The target was large ribosomal subunit protein uL18 from Malacoplasma penetrans, possibly a single domain of it, and the binder was a 123-residue nanobody.

Target sequence: MKNINLNRKEKRTERHKKVLRKFRKIDNDLPRLRITKTNQHIFAQLLDDNKNIVIASSSSVQLKLANGNIENSKKVGEDIAKKAISKKIKAINFDCGGSKYHGRVSALADAARKTGLKF

Starting nanobody: QVQLVESGGGLVQAGGSLRLSCAASESTFSTYNAGWFRQAPGPEREFVATIDSSDGDPYYRNSVKGRFTISRDNAKNTVYLQMNNMKPEDTAVYYCAAIRPYSLFRPDGTEYWGQGTQVTVSS

The two are predicted to dock like this:
């Protein structure tokens, strides 16, 4: 019998399932902007789930930043938004990958919105 | 503060049509994205249709594309939802929304909600 308490990885997986269920409630075919993070870095992928391709990507690693802190997360958000807009994508579904919409993730999202993405 | 008042809800047979209207109390409504969300029994309102205030582009949930049309008349501070070929699964309370700029689809991006109007589609 499985333990009633979920470990840290299982809790993240369950939160991500909840996020994906919310996308089903939105029910549109817009690209998905998926955010993942590690202790040191933050990553953004713009995904076309219908074609199973990555349209564009950015990260604190790609931008050669020392880390994915709040200030650098803003730079990643700006970069991915510019790449999306250059491909004529102005509206997306934001997917924080089971992370809280807070701190580094919200800083990235706010910068993406200020650059022109809508979600 | 913007007040939103929905009208046009009611009972319709499957395949029928209804037109919802949402009148806003303030002309500043024109600076918000406008939209319609709906809530069947359950915890959250789901996106139905929005219209972007900056360029007038509409967005629709897939299950209503081709059947529903959102439109907006800024001179009347009013947003409309024309609902054609209605199905029992469209049964819900429909809410008008004044949505913050750069937000379109998430309920938590909505600044002001209407009180809701019941739409019931009988089979």
């Amino acid at each position: 019998m499985k333990n009633i308490n979920l470990n840290r990885k299982e809790k993240r997986t369950e939160r991500h399932k909840k996020v994906l269920r919310k996308f089903r409630k939105i029910d549109n075919d817009l690209p998905r902007l998926r955010i993942t993070k590690t202790n040191q870095h933050i990553f953004a992928q713009l995904l076309d789930d219908n074609k199973n391709i990555v349209i564009a990507s950015s990260s604190s690693v790609q931008l050669k930043l020392a880390n994915g802190n709040i200030e650098n997360s803003k730079k990643v958000g700006e970069d991915i938004a510019k790449k999306a807009i250059s491909k004529k994508i102005k509206a997306i579904n934001f997917d924080c990958g089971g992370s809280k919409y807070h701190g580094r993730v919200s800083a990235l999202a706010d910068a993406a919105r200020k650059t022109g993405l809508k979600f | 503060q913007v007040q939103l008042v929905e009208s046009g809800g009611g009972l319709v047979q499957a395949g029928g049509s209804l037109r919802l209207s949402c009148a806003a109390s303030e002309s500043t409504f024109s600076t918000y994205n406008a939209g319609w969300f709906r809530q069947a029994p359950g915890p959250e309102r789901e996106f139905v249709a929005t219209i972007d205030s900056s360029d007038g582009d509409p967005y629709y949930r897939n299950s209503v594309k081709g059947r529903f049309t959102i439109s907006r008349d800024n001179a009347k501070n009013t947003v409309y939802l024309q609902m054609n070929n209605m199905k029992p699964e469209d049964t819900a309370v429909y809410y008008c929304a004044a949505i913050r700029p750069y937000s379109l689809f998430r309920p938590d991006g909505t600044e002001y909600w209407g009180q809701g109007t019941q739409v019931t589609v009988s089979s």

The site consisted mostly of loops, with some helix and strand. With each chain numbered sequentially, the starting CDR2 faced target K90, A91 and K118, while CDR3 reached target I26, L30, R113, K118 and F119. Framework residues R61, N62 and S63 gathered around target D27.

All structures and binding effects described here were computed, not measured. Each mutant was built on and compared with the reference, the best design up to that point.

## Mutant 1

D57A+F105Y was predicted to be neutral. In CDR2, alanine gave up the salt bridge to target K90. In CDR3, tyrosine kept the packing on target I26 and L30 and added hydrogen bonds to target N93 and the backbone of I92 and F94. Gains and losses may have cancelled, and the starting design remained the reference.

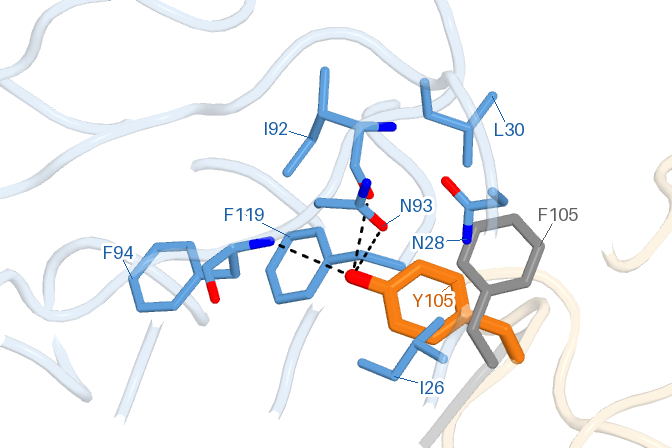
F105Y near target I26, L30, I92, N93 and F94, with the old side chain gray, the new one orange and target residues blue. The close-ups each come from a single predicted structure, whose polar contacts are dashed; the text goes by what most predictions agree on, which may be fewer bonds.

## Mutant 2

S54A+R106K left predicted binding about the same and was not kept. Alanine removed a CDR2 hydrogen bond to target K118, which was apparently dispensable. In CDR3, R106 had only grazed target F94 and F119, and lysine made similarly faint contact with target I26.

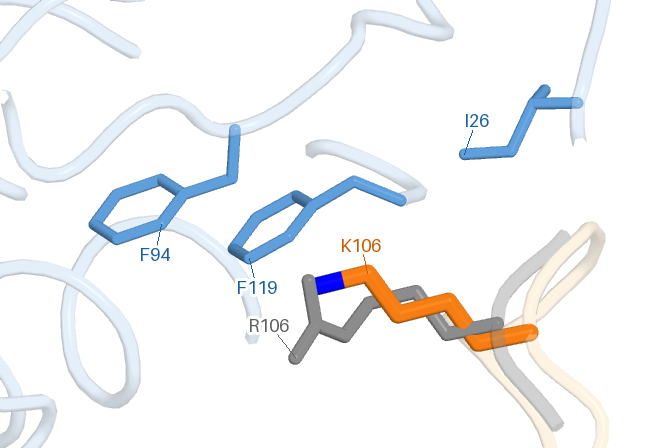
R106K beside target I26, F94 and F119.

## Mutant 3

Y102A+R106W, both in CDR3, gave a predicted gain and became the reference. A102 lost the tyrosine's packing on target K118 but preserved its backbone hydrogen bonds to target R113 and F119, suggesting that the main chain did much of the work here. W106 packed on target I26, a suitably nonpolar partner, and binder D52 gained a salt bridge to target K90. The two substitutions' shares could not be separated.

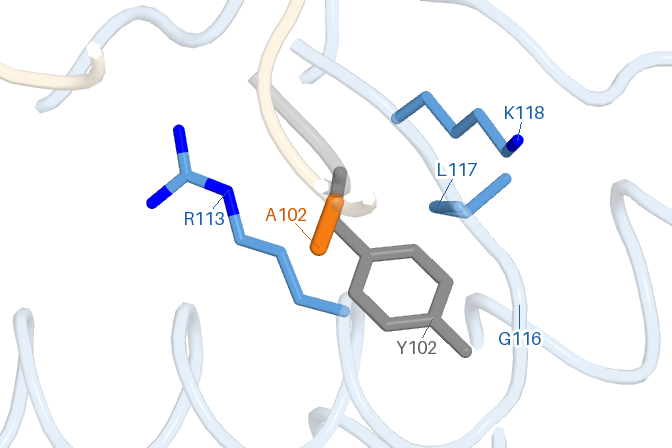
Y102A beside target R113, G116, L117 and K118.

## Mutant 4

S103T+W106V was predicted to be harmless, but brought no advance and was set aside. Position 103 traded a hydrogen bond to target R113 for packing on target F119. The smaller V106 only brushed target I26, so the tryptophan did not appear essential in this background.

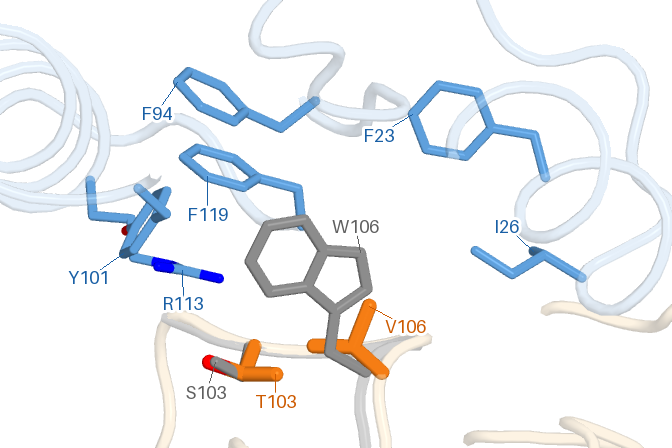
S103T and W106V among target I26, F94, Y101, R113 and F119.

## Mutant 5

S54D+S103Y was predicted to stabilize the complex, and both substitutions were carried forward. D54 turned the hydrogen bond with target K118 into a salt bridge, adding a fourth aspartate to the CDR2 group facing two target lysines. Y103 hydrogen-bonded to target R113, as serine had, and also packed against it. Aromatic rings pair well with arginine's flat, charged end, so either change could have contributed.

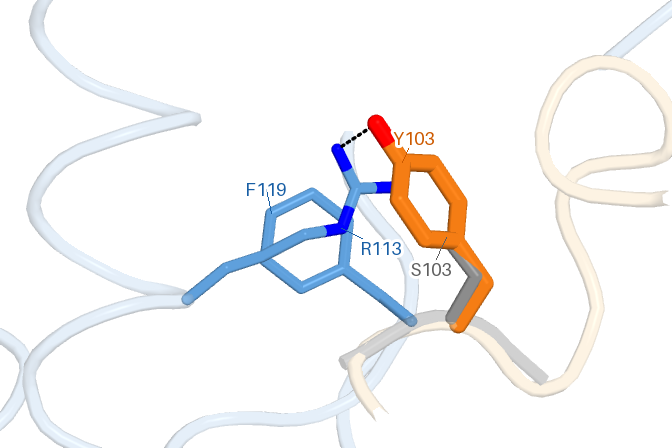
S103Y next to target R113 and F119.

## Mutant 6

Predicted binding was far weaker for Y59D+P101Q, which was discarded. Y59 in CDR2 had packed on target L30 and A91, nonpolar residues poorly suited to a short, charged aspartate. P101 had scarcely met target K118, though its rigid ring may have shaped CDR3. The mutant could not be placed reliably, so these explanations rested on the old contacts.

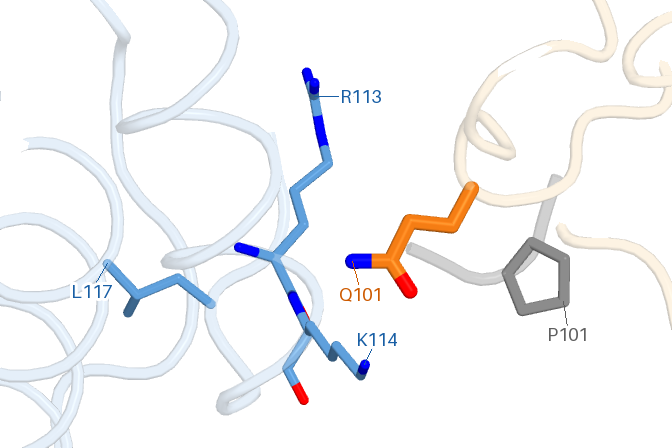
P101Q laid onto the reference pose, near target R113, K114 and L117.

## Mutant 7

Y59H+D108L produced a large predicted loss and was dropped. No dependable binding arrangement emerged. Histidine kept a ring at position 59, but a smaller, more polar one that might have covered target L30 and A91 less well. D108 in CDR3 had no steady target contact, so the contacts did not explain any part it played.

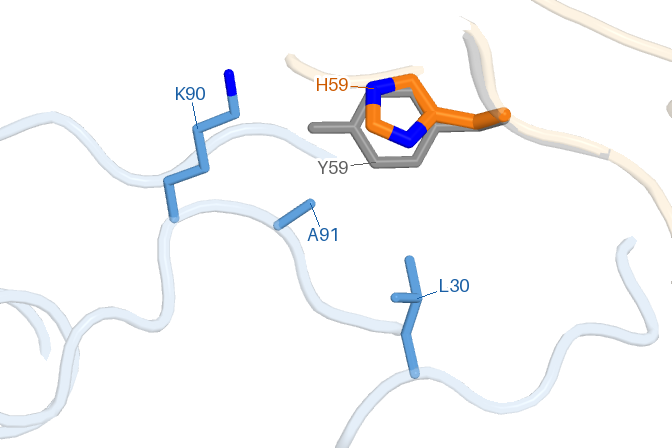
Y59H superimposed on the reference pose, with target L30, K90 and A91.

## Mutant 8

D57E+Y103G was predicted to be strongly deleterious, and the reference stood. Despite keeping its charge, E57 lost the salt bridge to target K90. G103 gave up both the hydrogen bond and the packing on target R113, and may have loosened the loop. Because mutant 1 had tolerated losing the same salt bridge, glycine seemed the likelier cause, although the backgrounds differed.

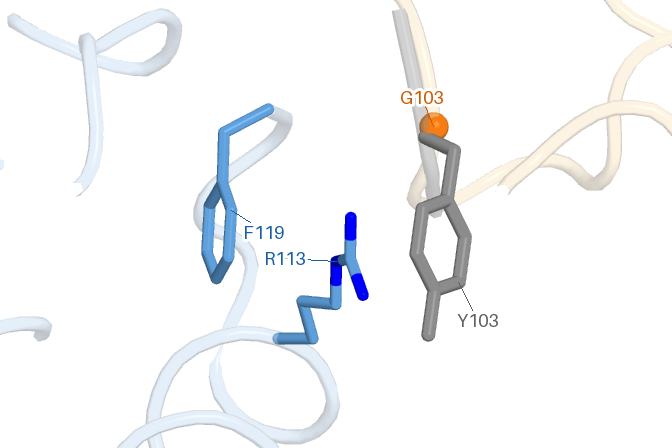
Y103G beside target R113 and F119.

## Mutant 9

D52L+P101I was predicted to destabilize the complex severely and was not retained. L52 still packed on target K118 but, lacking a charge, lost the salt bridges to both that lysine and target K90. I101 made no lasting contact. Its neighbours also suffered: A102 lost its backbone bond to target F119, and Y103 its hydrogen bond to target R113. This was consistent with the proline having held CDR3 in register.

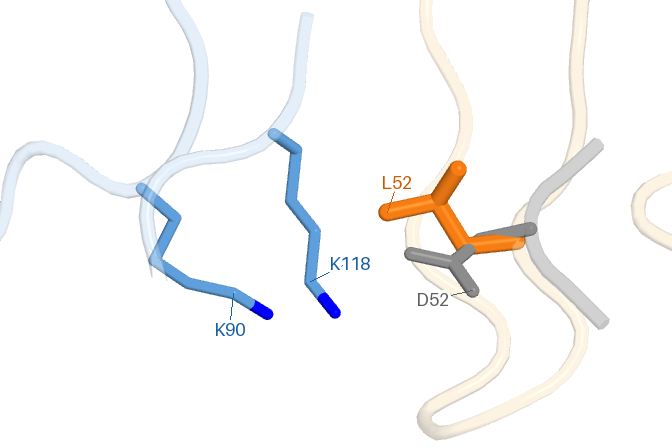
D52L with target K90 and K118.

## Mutant 10

For L104V+D108E, both in CDR3, predicted binding was much weaker, so the reference was unchanged. L104 had packed on target K118, and the shorter valine, branched close to the backbone, might have fitted less well there. D108 had offered no stable contact to lose. Without a trustworthy model of the complex, the size of the effect remained unexplained.

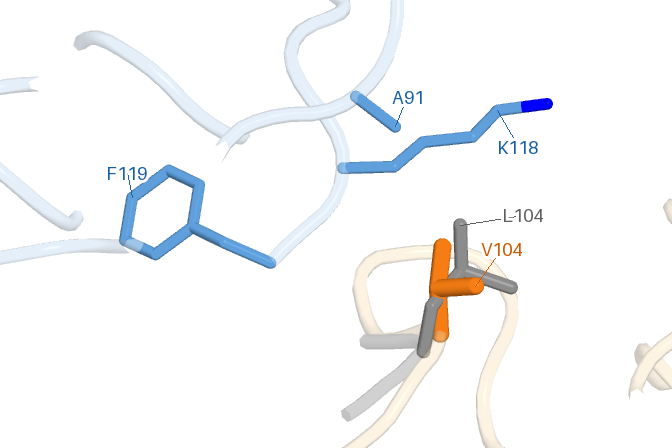
L104V near target A91, K118 and F119.

## Mutant 11

P101N+Y103P was predicted to be very harmful and was discarded. Its placement on the target was uncertain. Proline at 103 could not reproduce the tyrosine's side-chain hydrogen bond to target R113. Moving the loop's backbone constraint from 101 to 103 may also have distorted binder residue 102, whose main chain had bonded to target R113 and F119.

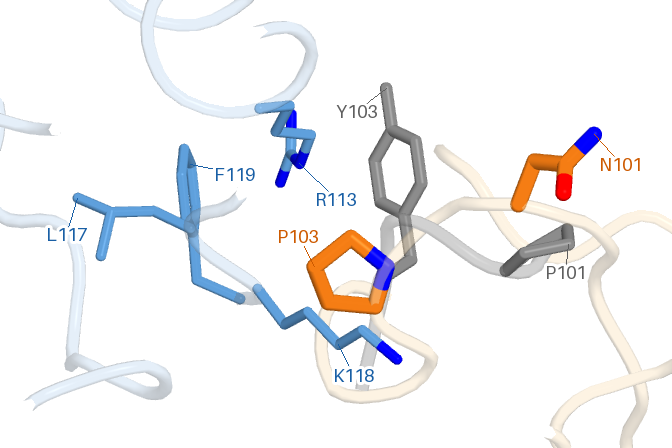
P101N and Y103P laid onto the reference pose, beside target R113, L117, K118 and F119.

## Mutant 12

A large predicted loss followed Y59D+Y103F, and neither substitution was kept. Again no reliable complex was obtained. Phenylalanine retained the ring that had packed on target R113 but lacked the hydroxyl. However, Y59D had also been present in mutant 6, and lost packing on target L30 and A91 could have accounted for both results. The hydroxyl's importance stayed unresolved.

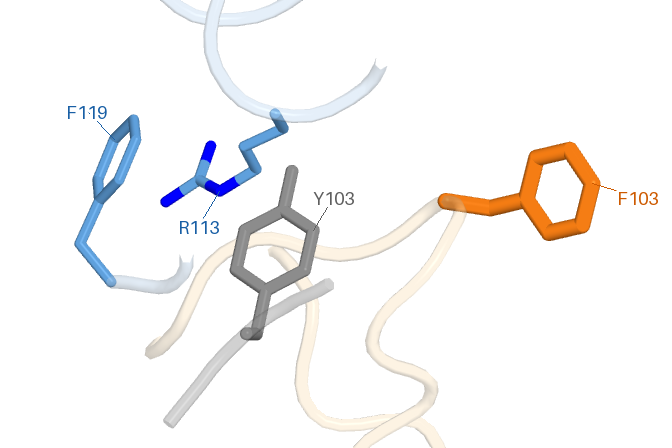
Y103F overlaid on the reference pose, with target R113 and F119.

## Mutant 13

F105T+W106M was predicted to be neutral and did not replace the reference. F105 had packed on target I26, L30 and F119, whereas threonine made only glancing contacts. W106, which in this reference lay against target K22, F94 and Y101, gave way to a methionine packing on target Y101 and F119. Binder L104 gained packing on target A91. This part of CDR3 seemed able to rearrange around smaller side chains.

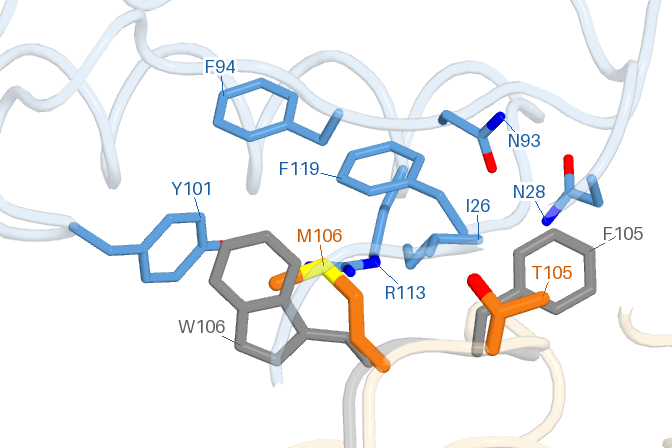
F105T and W106M among target I26, N93, F94, Y101 and F119.

## Mutant 14

A102Y+Y103S, which restored two starting residues, was predicted to be deleterious and was set aside. Y102 kept the backbone bonds and added packing on target G116 and K118, but S103 made only faint contact with target R113. The extra packing apparently did not compensate, suggesting that a tyrosine was more useful at 103 than at 102.

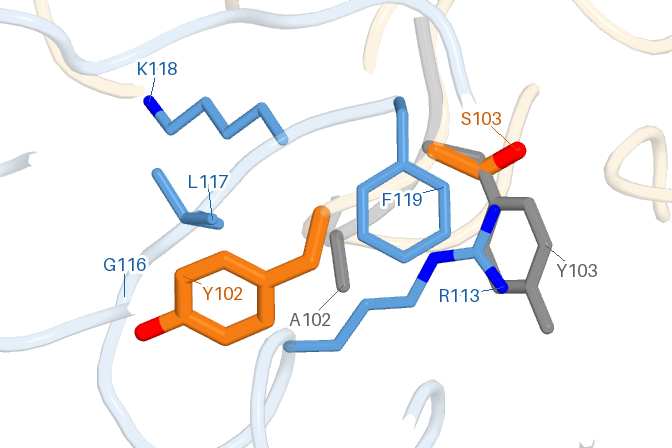
A102Y and Y103S beside target R113, G116, K118 and F119.

## Mutant 15

With D52E+Y103L, predicted binding fell sharply, and the reference was retained. The model gave no convincing placement. D52 had bridged target K90 and K118, and the longer glutamate may have positioned its charge poorly between them. Leucine offered target R113 neither an aromatic face nor a hydroxyl. Either change could have been responsible.

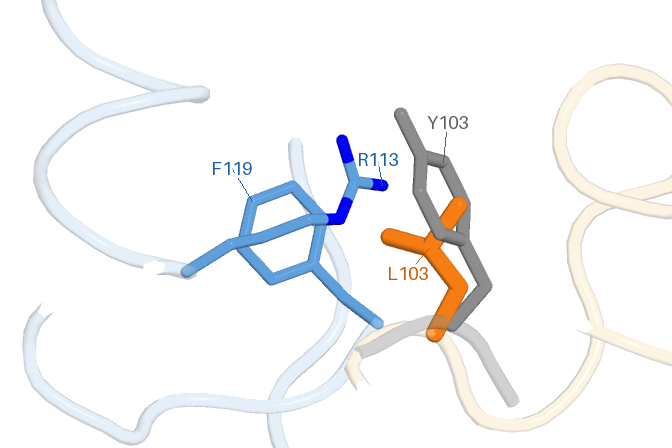
Y103L placed on the reference pose, near target R113 and F119.

## Mutant 16

I99L+A102N, both in CDR3, was predicted to be beneficial and became the reference. N102 kept the backbone bonds to target R113 and F119, added a side-chain hydrogen bond to the backbone of R113, and packed on target K118. Binder L104 also gained a backbone bond with target F119. The asparagine's amide offered the more direct explanation, since position 99 had no steady contact before or after, but L99 could have helped through loop shape.

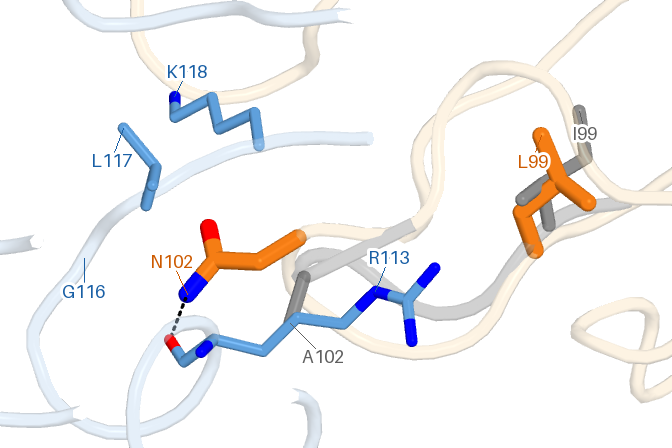
I99L and A102N with target R113, G116, L117 and K118.

## The resulting design

Mutant 16 was the best design overall. It carried S54D+I99L+Y102N+S103Y+R106W relative to the start, with much stronger predicted binding and a confidently modelled interface.

Final nanobody: QVQLVESGGGLVQAGGSLRLSCAASESTFSTYNAGWFRQAPGPEREFVATIDSDDGDPYYRNSVKGRFTISRDNAKNTVYLQMNNMKPEDTAVYYCAALRPNYLFWPDGTEYWGQGTQVTVSS

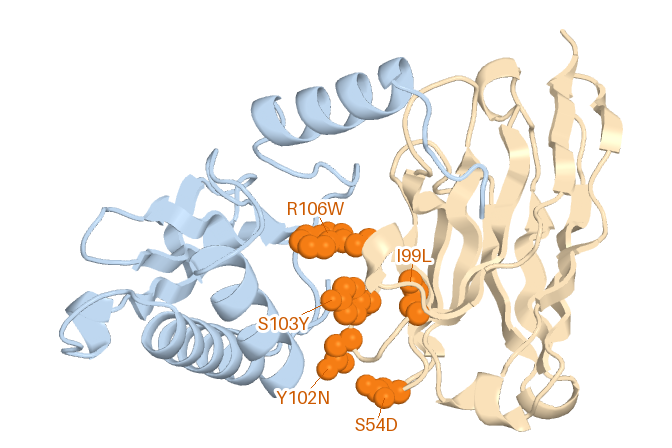
The final complex, with the target pale blue, the binder pale orange and side chains that differ from the start as orange spheres.

## What the predictions favored

The predictions favored an acidic CDR2 facing target K90 and K118, with aspartates at binder positions 52, 54, 55 and 57. D52 bridged both lysines, whereas 57 had tolerated alanine early on. Binder Y59 supplied aromatic packing on target L30 and A91, and framework R61, N62 and S63 maintained polar contacts around target D27.

In CDR3, the favored arrangement placed the backbone of 102, 104 and 105 in hydrogen bonds with target F119. It had a compact amide at 102, a tyrosine at 103 against target R113, and a leucine at 104 on target K118. F105 and W106 covered a largely nonpolar patch including target I26 and F119, but both positions accepted alternatives.

The changes to avoid were those replacing binder D52, Y59, P101, Y103, L104 or D108, the last of which formed a salt bridge with target R24 in the final model. Even conservative substitutions at these positions appeared in mutants with large predicted losses. Because substitutions always came in pairs, these warnings applied most firmly to the combinations tested.